# Side-chain swaps in a minibinder against restriction endonuclease subunit R

The target is restriction endonuclease subunit R from Cyanophyceae.

Target sequence: MSYSKFSFAQVVELFNLTVTEGAGLFENVPASEISNYLQETLNFNVPLALAVNSEKARSEFIIAPVMLELKKLTNYALFSGVEFNVDESKGLNGYVDFLMSQDPEQIFVKAPVVVIIEAKRDDLAFGLGQCAATLVGAQQFNQDQNREDIELLGAVTTGTVWRFLKLTGNNLQIDLQEYSIREIDKILGILQI

Starting minibinder: MEDMSIEEAVLYMFREGDLEVFLSVLRAAGDDPELRELRSRALDDYIEFRLSGLDYEEWRRRR

Modelled complex:
């Protein structure tokens, strides 16, 4: 049992979540400025990622540059492709594509974890269960280190399309609004809440 | 009606878009393994429906 094996329904039921879904849950979040470096990088990399069209290419060519920009903006610790084992008895274990912690420690993951990103090649609905399970795992990790009441932001993304989740207490918010990489300023704004 | 059947609650959730009512009915119904499979599939289908951006009749026809 691992993060990647959870369906959306399994996470909601096993962890007794309430769910709030709606379009534009983050519409009032201000856009963030983006660097010329990121803009030029995406201009070059996005067409290449689309041509190769693997999950790994999208992750490396699009998502990683976005997360590195976020690292520069926040100075949060950024982890990529790391094993994040919180409670194996609950299935809260496995690899996480991208994870950020507000603690600047870069060698080990320390609380509070605040951002979880799951990369997918195409169908973002398949990624919802995994992302939600990983958010629950991150919340438990934070609580285990006495960091309670931490709101956690999740995203499932192909690099070019982004969908956001937010976990607060036992309430999982799912934004029905898709965001395009063309709205990268808005995406970076949401990622910083 | 004594209680809404699970099948009726599923249809209600899809037509009205009220996931919390559906979850409430499921939690009141308990942990019957047969109901667990039905509600898990319904929840997964529901979130796929909501993410599709389609209205219910169009989504149902494509499924």

Every structure and binding outcome here is a computer prediction, with nothing measured at the bench.

## L19->D, E20->D, S40->D, L43->Q

Would you expect these swaps to help the binder engage the target? No, they should badly hinder it, and the starting design remains the template, our best so far.

The variant has no reliable bound pose. In the template, binder L19 packs against target V19 and E21, L43 rests on target A9 and E13, and S40 hydrogen-bonds to that same E13. E20 has no steady partner. Making the leucines polar while placing aspartates beside target glutamates plausibly trades nonpolar contact for repulsion.

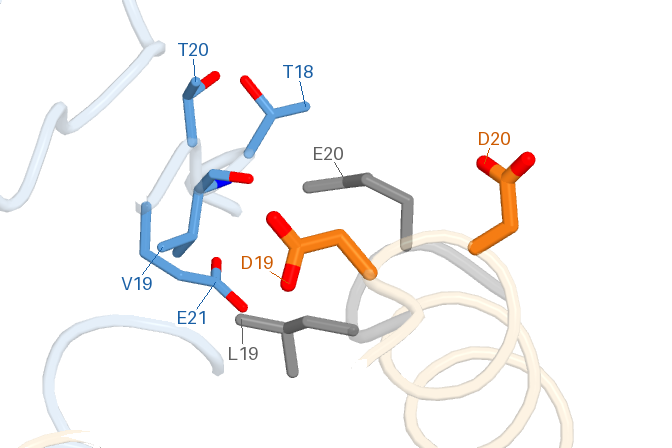
L19->D and E20->D on the template's pose near target V19 and E21, with old side chains gray, new ones orange and target residues blue. Here and below, any dashes link polar atoms that lie close in one sampled model; some don't hold up in repeat predictions, and the text doesn't count them.

## E20->F, E48->D, R50->N, L51->V

How does predicted affinity change with these swaps? It falls steeply, and no convincing complex forms.

Binder R50 normally makes a salt bridge with target E21 and leans on target L176, while L51 packs against target A125 and R163. Asparagine lacks arginine's charge and reach, and valine is shorter than leucine. These are likelier culprits than the swaps at E20 and E48, which hardly engage the target.

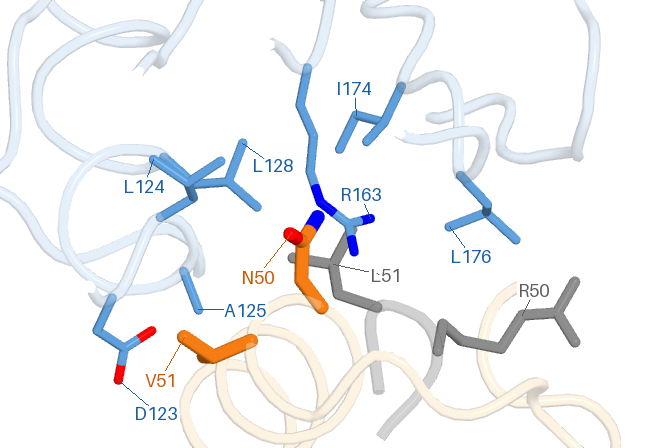
L51->V and R50->N on the template's pose near target A125, R163 and L176.

## R39->M, L43->P

Is this variant worth synthesizing for tighter binding? No, it is predicted to bind worse.

Its pose is uncertain. Methionine cannot reproduce binder R39's salt bridge with target E13. Proline replaces the leucine covering target A9 and E13, and probably distorts the binder's third helix because it lacks a backbone hydrogen-bond donor.

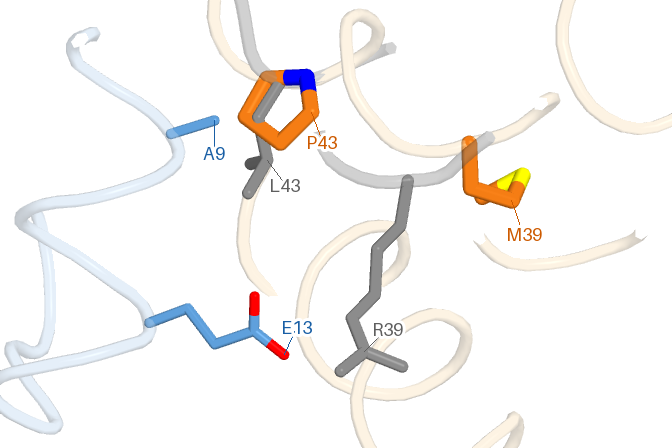
L43->P and R39->M beside target A9 and E13.

## E20->Q, L23->V, S40->M, I47->L

Is this variant better, worse or the same as the template? Its predicted binding is better, and it becomes the new template.

Where binder E20 had no steady contact, Q20 packs on target T18 and hydrogen-bonds to the backbone of target V19. M40 exchanges serine's hydrogen bond to target E13 for packing across A9, Q10 and E13. V23 keeps hold of target V12, and L47 stays on target F8 and L128 but leaves I174. The neutral amide and the longer nonpolar side chain are plausible contributors, though neither is tested alone.

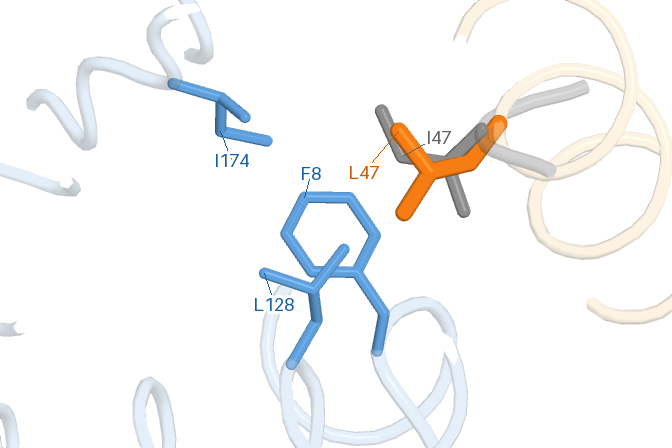
I47->L beside target F8, L128 and I174.

## D18->T, R36->K

Does this pair give better affinity than the template has? Yes, predicted affinity is much better, and both swaps carry forward.

Binder D18, in the loop before the second helix, only grazed target E21. Threonine packs against it, and removing a negative charge there may ease repulsion. K36 preserves arginine's salt bridge with target E13. Elsewhere, binder L19 reaches target I174 and L26 meets target E13, while R39 loses its salt bridge. The credit cannot be divided between the swaps.

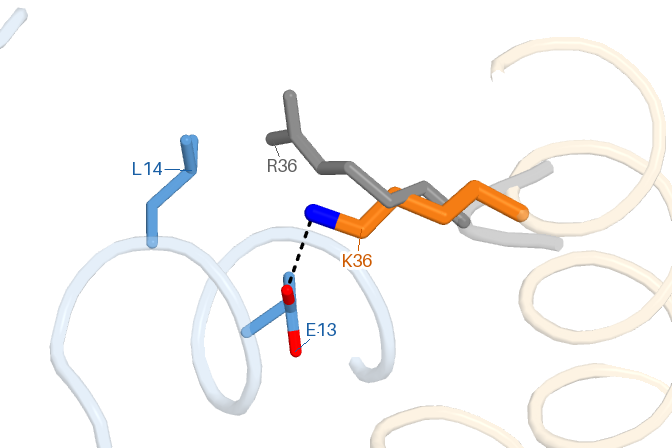
R36->K beside target E13 and L14.

## E2->S, E16->H, V21->D, R60->K

Is this set a gain, a loss or neutral for binding? It is a predicted gain, and this variant takes over as the template.

None of these binder positions touches the target steadily, before or after. The interface shifts subtly: binder Q20 and M40 recover packing on target T18 and E13 respectively, while V23 lets go of target V19. The contacts offer no clear explanation for the improvement.

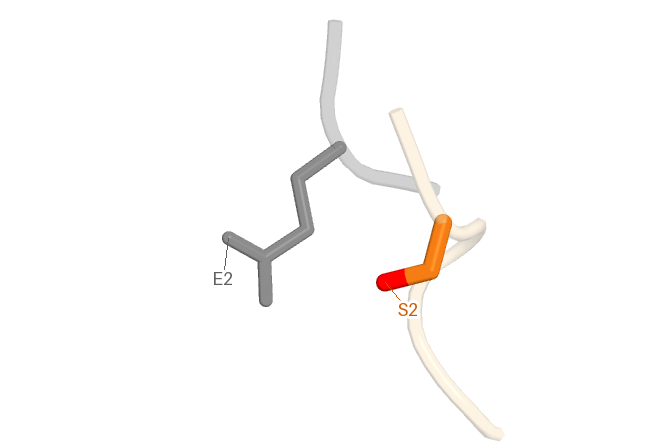
E2->S, with the old binder laid onto the new pose and no target residue close enough to draw.

## T18->I, L19->E, Q20->T, L51->I

Would you expect these swaps to improve engagement? No, they should hinder it severely.

The model cannot place this binder with confidence. Binder L19 was packed against target V19, E21 and I174, a poor setting for another negative charge. Threonine may be too short to replace Q20's backbone hydrogen bond. Isoleucine at 51 branches closer to the backbone than leucine, possibly spoiling the fit against target A125, L128 and R163.

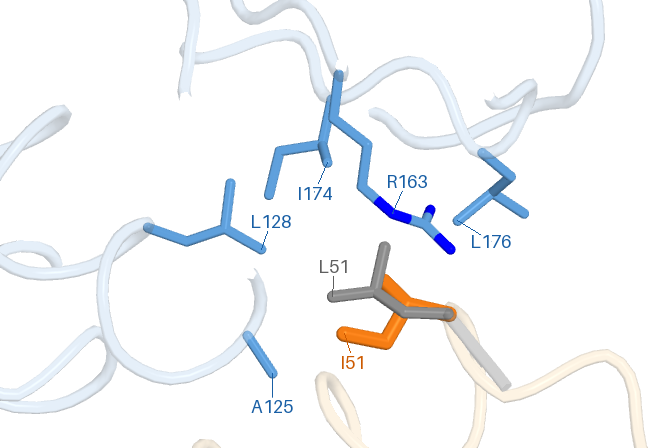
L51->I near target A125, L128 and R163.

## L19->F, Q20->M, R27->F, L43->R

What happens to predicted affinity with this combination? It drops sharply, leaving no dependable pose.

Binder R27 hydrogen-bonds to the backbone of target V12 and L17 and forms a salt bridge with E13. Phenylalanine can do neither, and methionine cannot supply Q20's hydrogen bond. Arginine at 43 brings charge to nonpolar target F8 and A9, while a ring at 19 may crowd the space leucine fills.

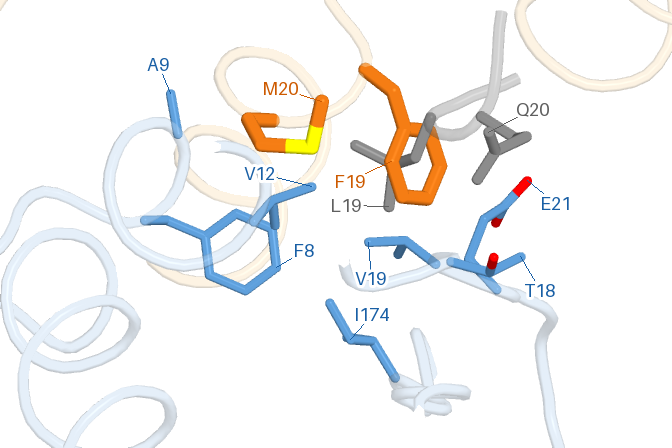
L19->F and Q20->M near target T18, V19, E21 and I174.

## L19->M, Q20->E, S24->R, L54->I

Is this one worth making if you want tighter binding? No, the prediction is that it binds worse.

Binder M19 keeps target V19 and E21 but touches F8 instead of I174. E20 retains glutamine's contacts, and positions 24 and 54 stay out of the interface. Altered packing at 19, or added negative charge near target E21, could account for the decline.

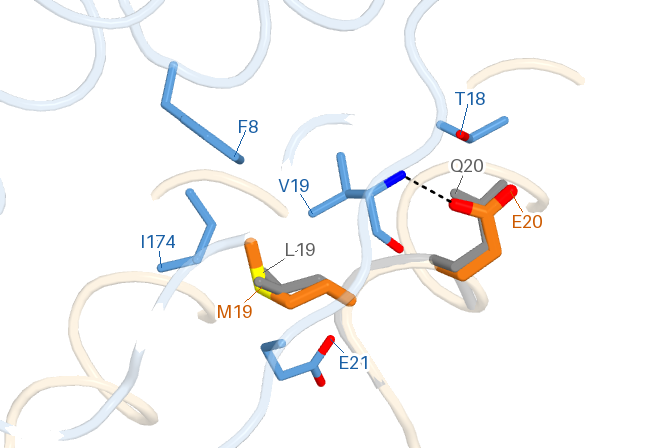
L19->M and Q20->E near target F8, V19, E21 and I174.

## R50->K, L51->A

Does this pair leave binding better, worse or the same? Worse, by prediction.

Binder K50 still touches target L176 but loses the salt bridge and packing with E21, so keeping the charge does not preserve the interaction here. A51 retains the backbone hydrogen bond to target R163 but gives up leucine's packing on A125, L128 and R163. Both positions appear to need reach.

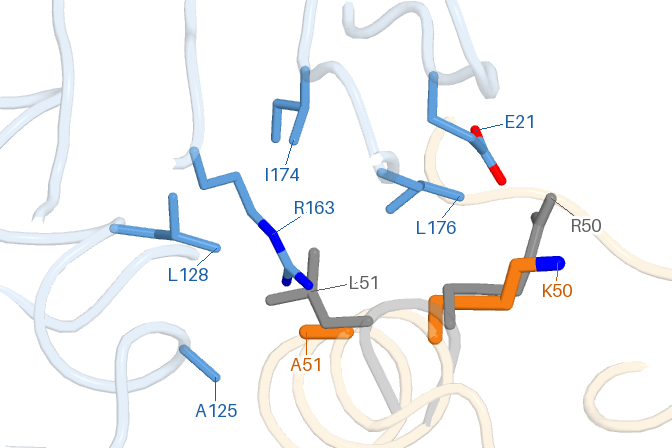
L51->A and R50->K near target E21, L128, R163 and L176.

## L47->F, L51->E

Do these swaps give better affinity than the template's? No, predicted affinity is far poorer.

No trustworthy pose emerges. Binder L47 sits against target F8 and L128, where phenylalanine may be too bulky. Glutamate at 51 might look like a partner for target R163, but it would also put a charge against nonpolar A125 and L128.

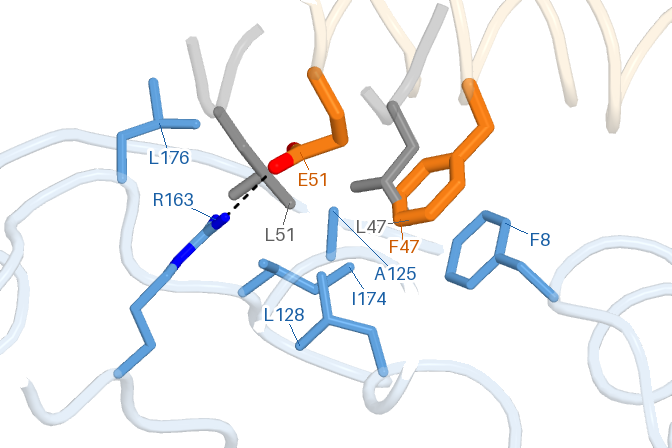
L51->E and L47->F near target F8, A125, L128 and R163.

## Q20->H, R27->S, L43->Y, E48->F

Would you call this variant a gain, a loss or neutral? It is a large predicted loss, with no well-defined complex.

Serine is probably too short to replace binder R27's bonds to the target's first helix and the following loop. Tyrosine at 43 may crowd target F8 and A9, and histidine changes the geometry of the hydrogen-bonding group at 20. F48 removes a negative charge near target D123, but any benefit is hidden.

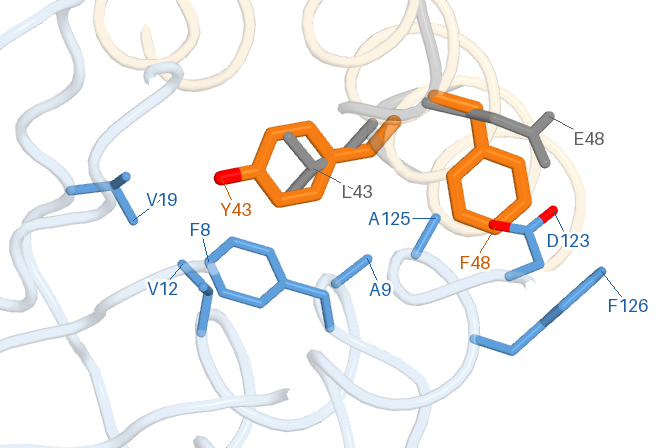
L43->Y and E48->F near target F8, A9 and D123.

## L19->N, L26->H, D44->E, E48->R

Should these swaps help the binder engage? No, they are expected to hinder it greatly.

The binder finds no settled position. Asparagine at 19 withdraws nonpolar surface from target V19 and I174, and histidine replaces the leucine resting on target E13. Binder D44 hydrogen-bonds to target S7 and the backbone of F8 and A9, an arrangement that extra length could strain. R48 could in principle attract target D123, but does not rescue the set.

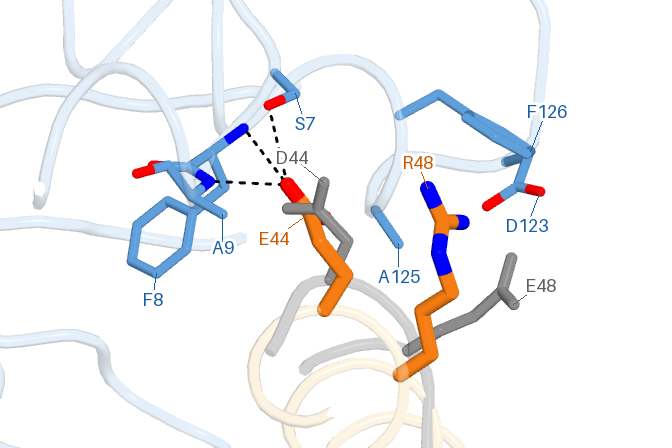
D44->E and E48->R near target S7, F8, A9 and D123.

## Q20->E, V23->I

Which way does predicted affinity move with this pair? It falls.

Binder E20 loses glutamine's hydrogen bond to the backbone of target V19 and sits close to the like charge of target E21. I23 adds packing on target V19 alongside V12, yet binder K36 loses its salt bridge with target E13. Repulsion at 20 is a reasonable suspect, though the larger residue at 23 may contribute.

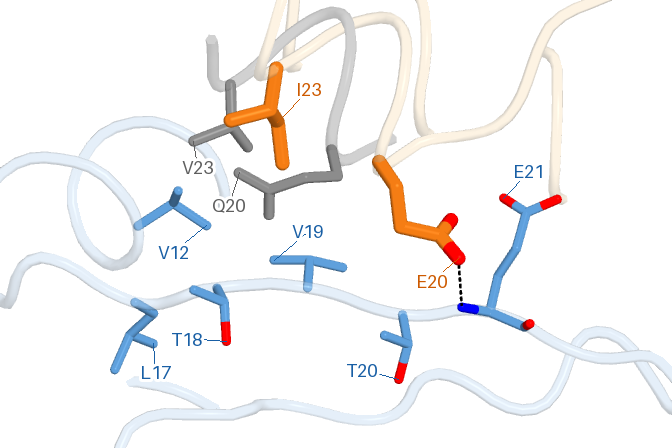
Q20->E and V23->I near target V12, V19 and E21.

## T18->Y, R27->Y, D44->Q, E48->Y

Is this variant a good one to synthesize for tighter binding? No, it is predicted to bind much worse.

The modelled pose is unreliable. Tyrosine lacks binder R27's positive charge for target E13. Glutamine at 44 removes the carboxylate that suits the exposed backbone amides of target F8 and A9. The rings at 18 and 48 add bulk at the interface's edges, with unclear effect.

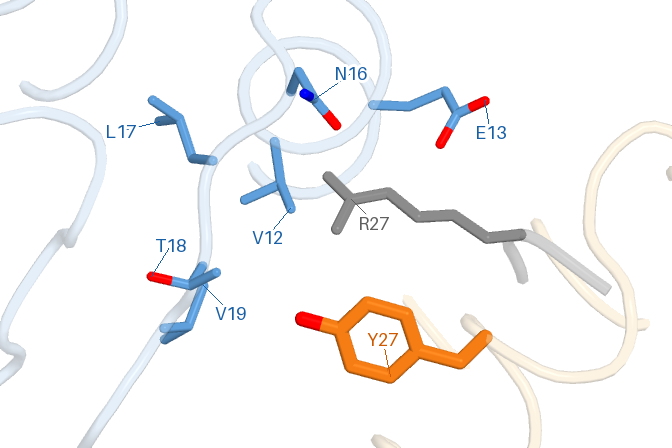
R27->Y on the template's pose near target V12, E13 and L17.

## T18->S, L19->A, D44->E, E48->D

Is this variant better than the template, worse or the same? Its computed binding is worse.

Binder A19 keeps target V19 and the backbone hydrogen bond to E21, but loses packing on E21 and I174. E44 preserves aspartate's hydrogen bonds, so the longer acid can fit. S18 still only brushes target E21, and D48 withdraws from target D123. The lost bulk at 19 seems the likeliest cause.

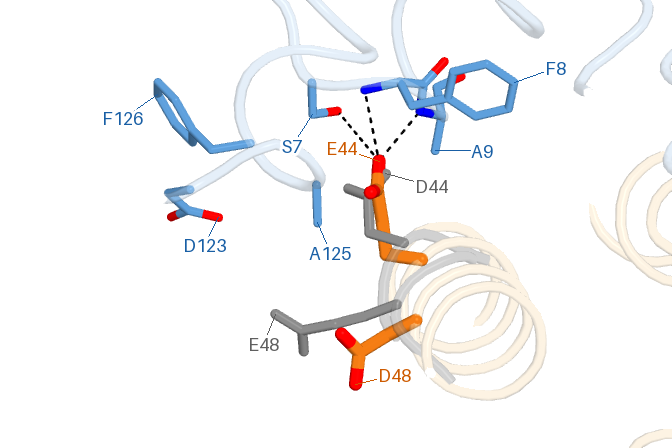
D44->E and E48->D near target S7, F8, A9 and D123.

## M4->R, V25->A

Does this pair improve on the template's affinity? No, predicted affinity is about equal, and the template stays.

Neither binder position has a steady target contact with either side chain. The interface hardly changes, apart from binder M40 picking up target Q10.

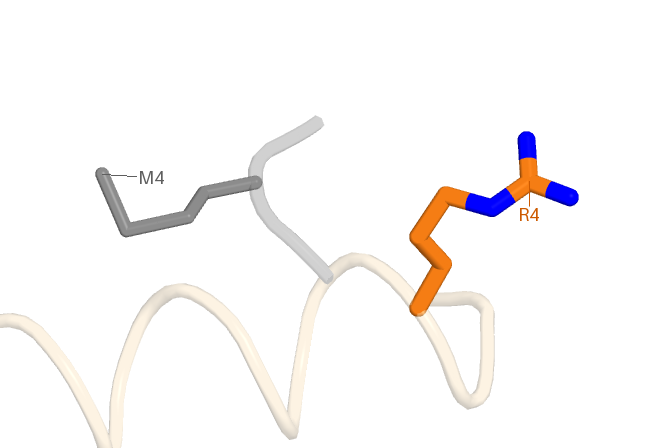
M4->R, with the old binder laid onto the new pose and no target residue within drawing range.

## Q20->N, V23->L

Do these swaps amount to a gain, a loss or no change? They amount to a large predicted loss.

Binder N20 keeps the hydrogen bond to target V19's backbone, and L23 still packs on target V12. However, binder L19 loses its packing on target E21 and I174, and L26 leaves target E13. A shorter side chain at 20 and a larger one at 23 may shift the second helix, though these contact changes only partly explain such a drop.

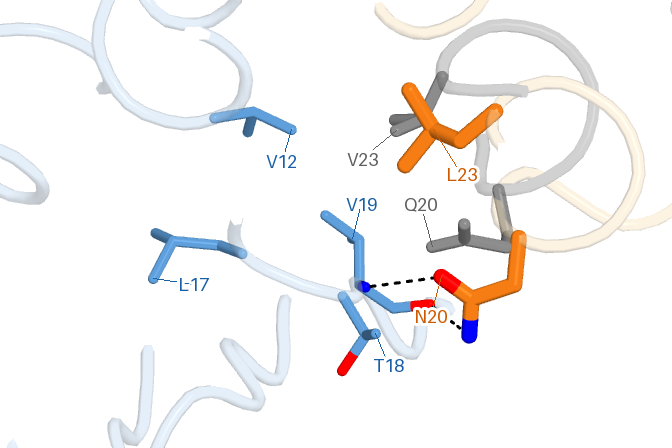
Q20->N and V23->L near target V12, T18 and V19.

## The best design and what the target wants

The best design carries E20->Q, L23->V, S40->M and I47->L, then D18->T and R36->K, then E2->S, E16->H, V21->D and R60->K. Its predicted binding is far better than the starting design's, and its interface is modelled with confidence.

Final sequence: MSDMSIEEAVLYMFRHGTLQDFVSVLRAAGDDPELKELRMRALDDYLEFRLSGLDYEEWKRRR

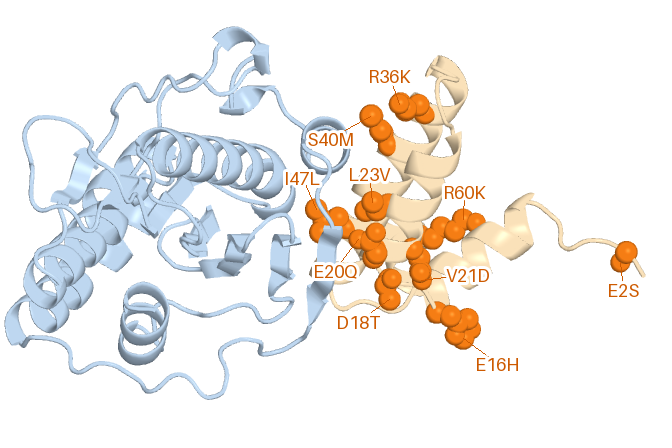
The final complex, with the target pale blue, the binder pale orange and side chains that differ from the start as orange spheres.

Swaps always came in groups, so preferences at single positions are inferences. The predictions favor medium-sized nonpolar side chains at the heart of the interface: binder L19 on target V19 and I174, L43 on F8 and A9, L47 on F8 and L128, and L51 on A125, L128 and R163. Binder V23 covers target V12, and M40 lies across target A9 and E13.

Around that core, they favor positive charges facing the target's glutamates, with binder R27 and K36 at E13, and R50 at E21. Backbone hydrogen bonds appear important too, from binder R27 to target V12 and L17, Q20 to V19, and D44 to F8 and A9. Neutral residues at binder positions 18 and 20 seem to suit the neighborhood of target E21.

The predictions argue against adding acids beside that glutamate, replacing the core leucines with charged, aromatic or much smaller residues, putting proline in the third helix, and giving up arginine at binder positions 27 or 50.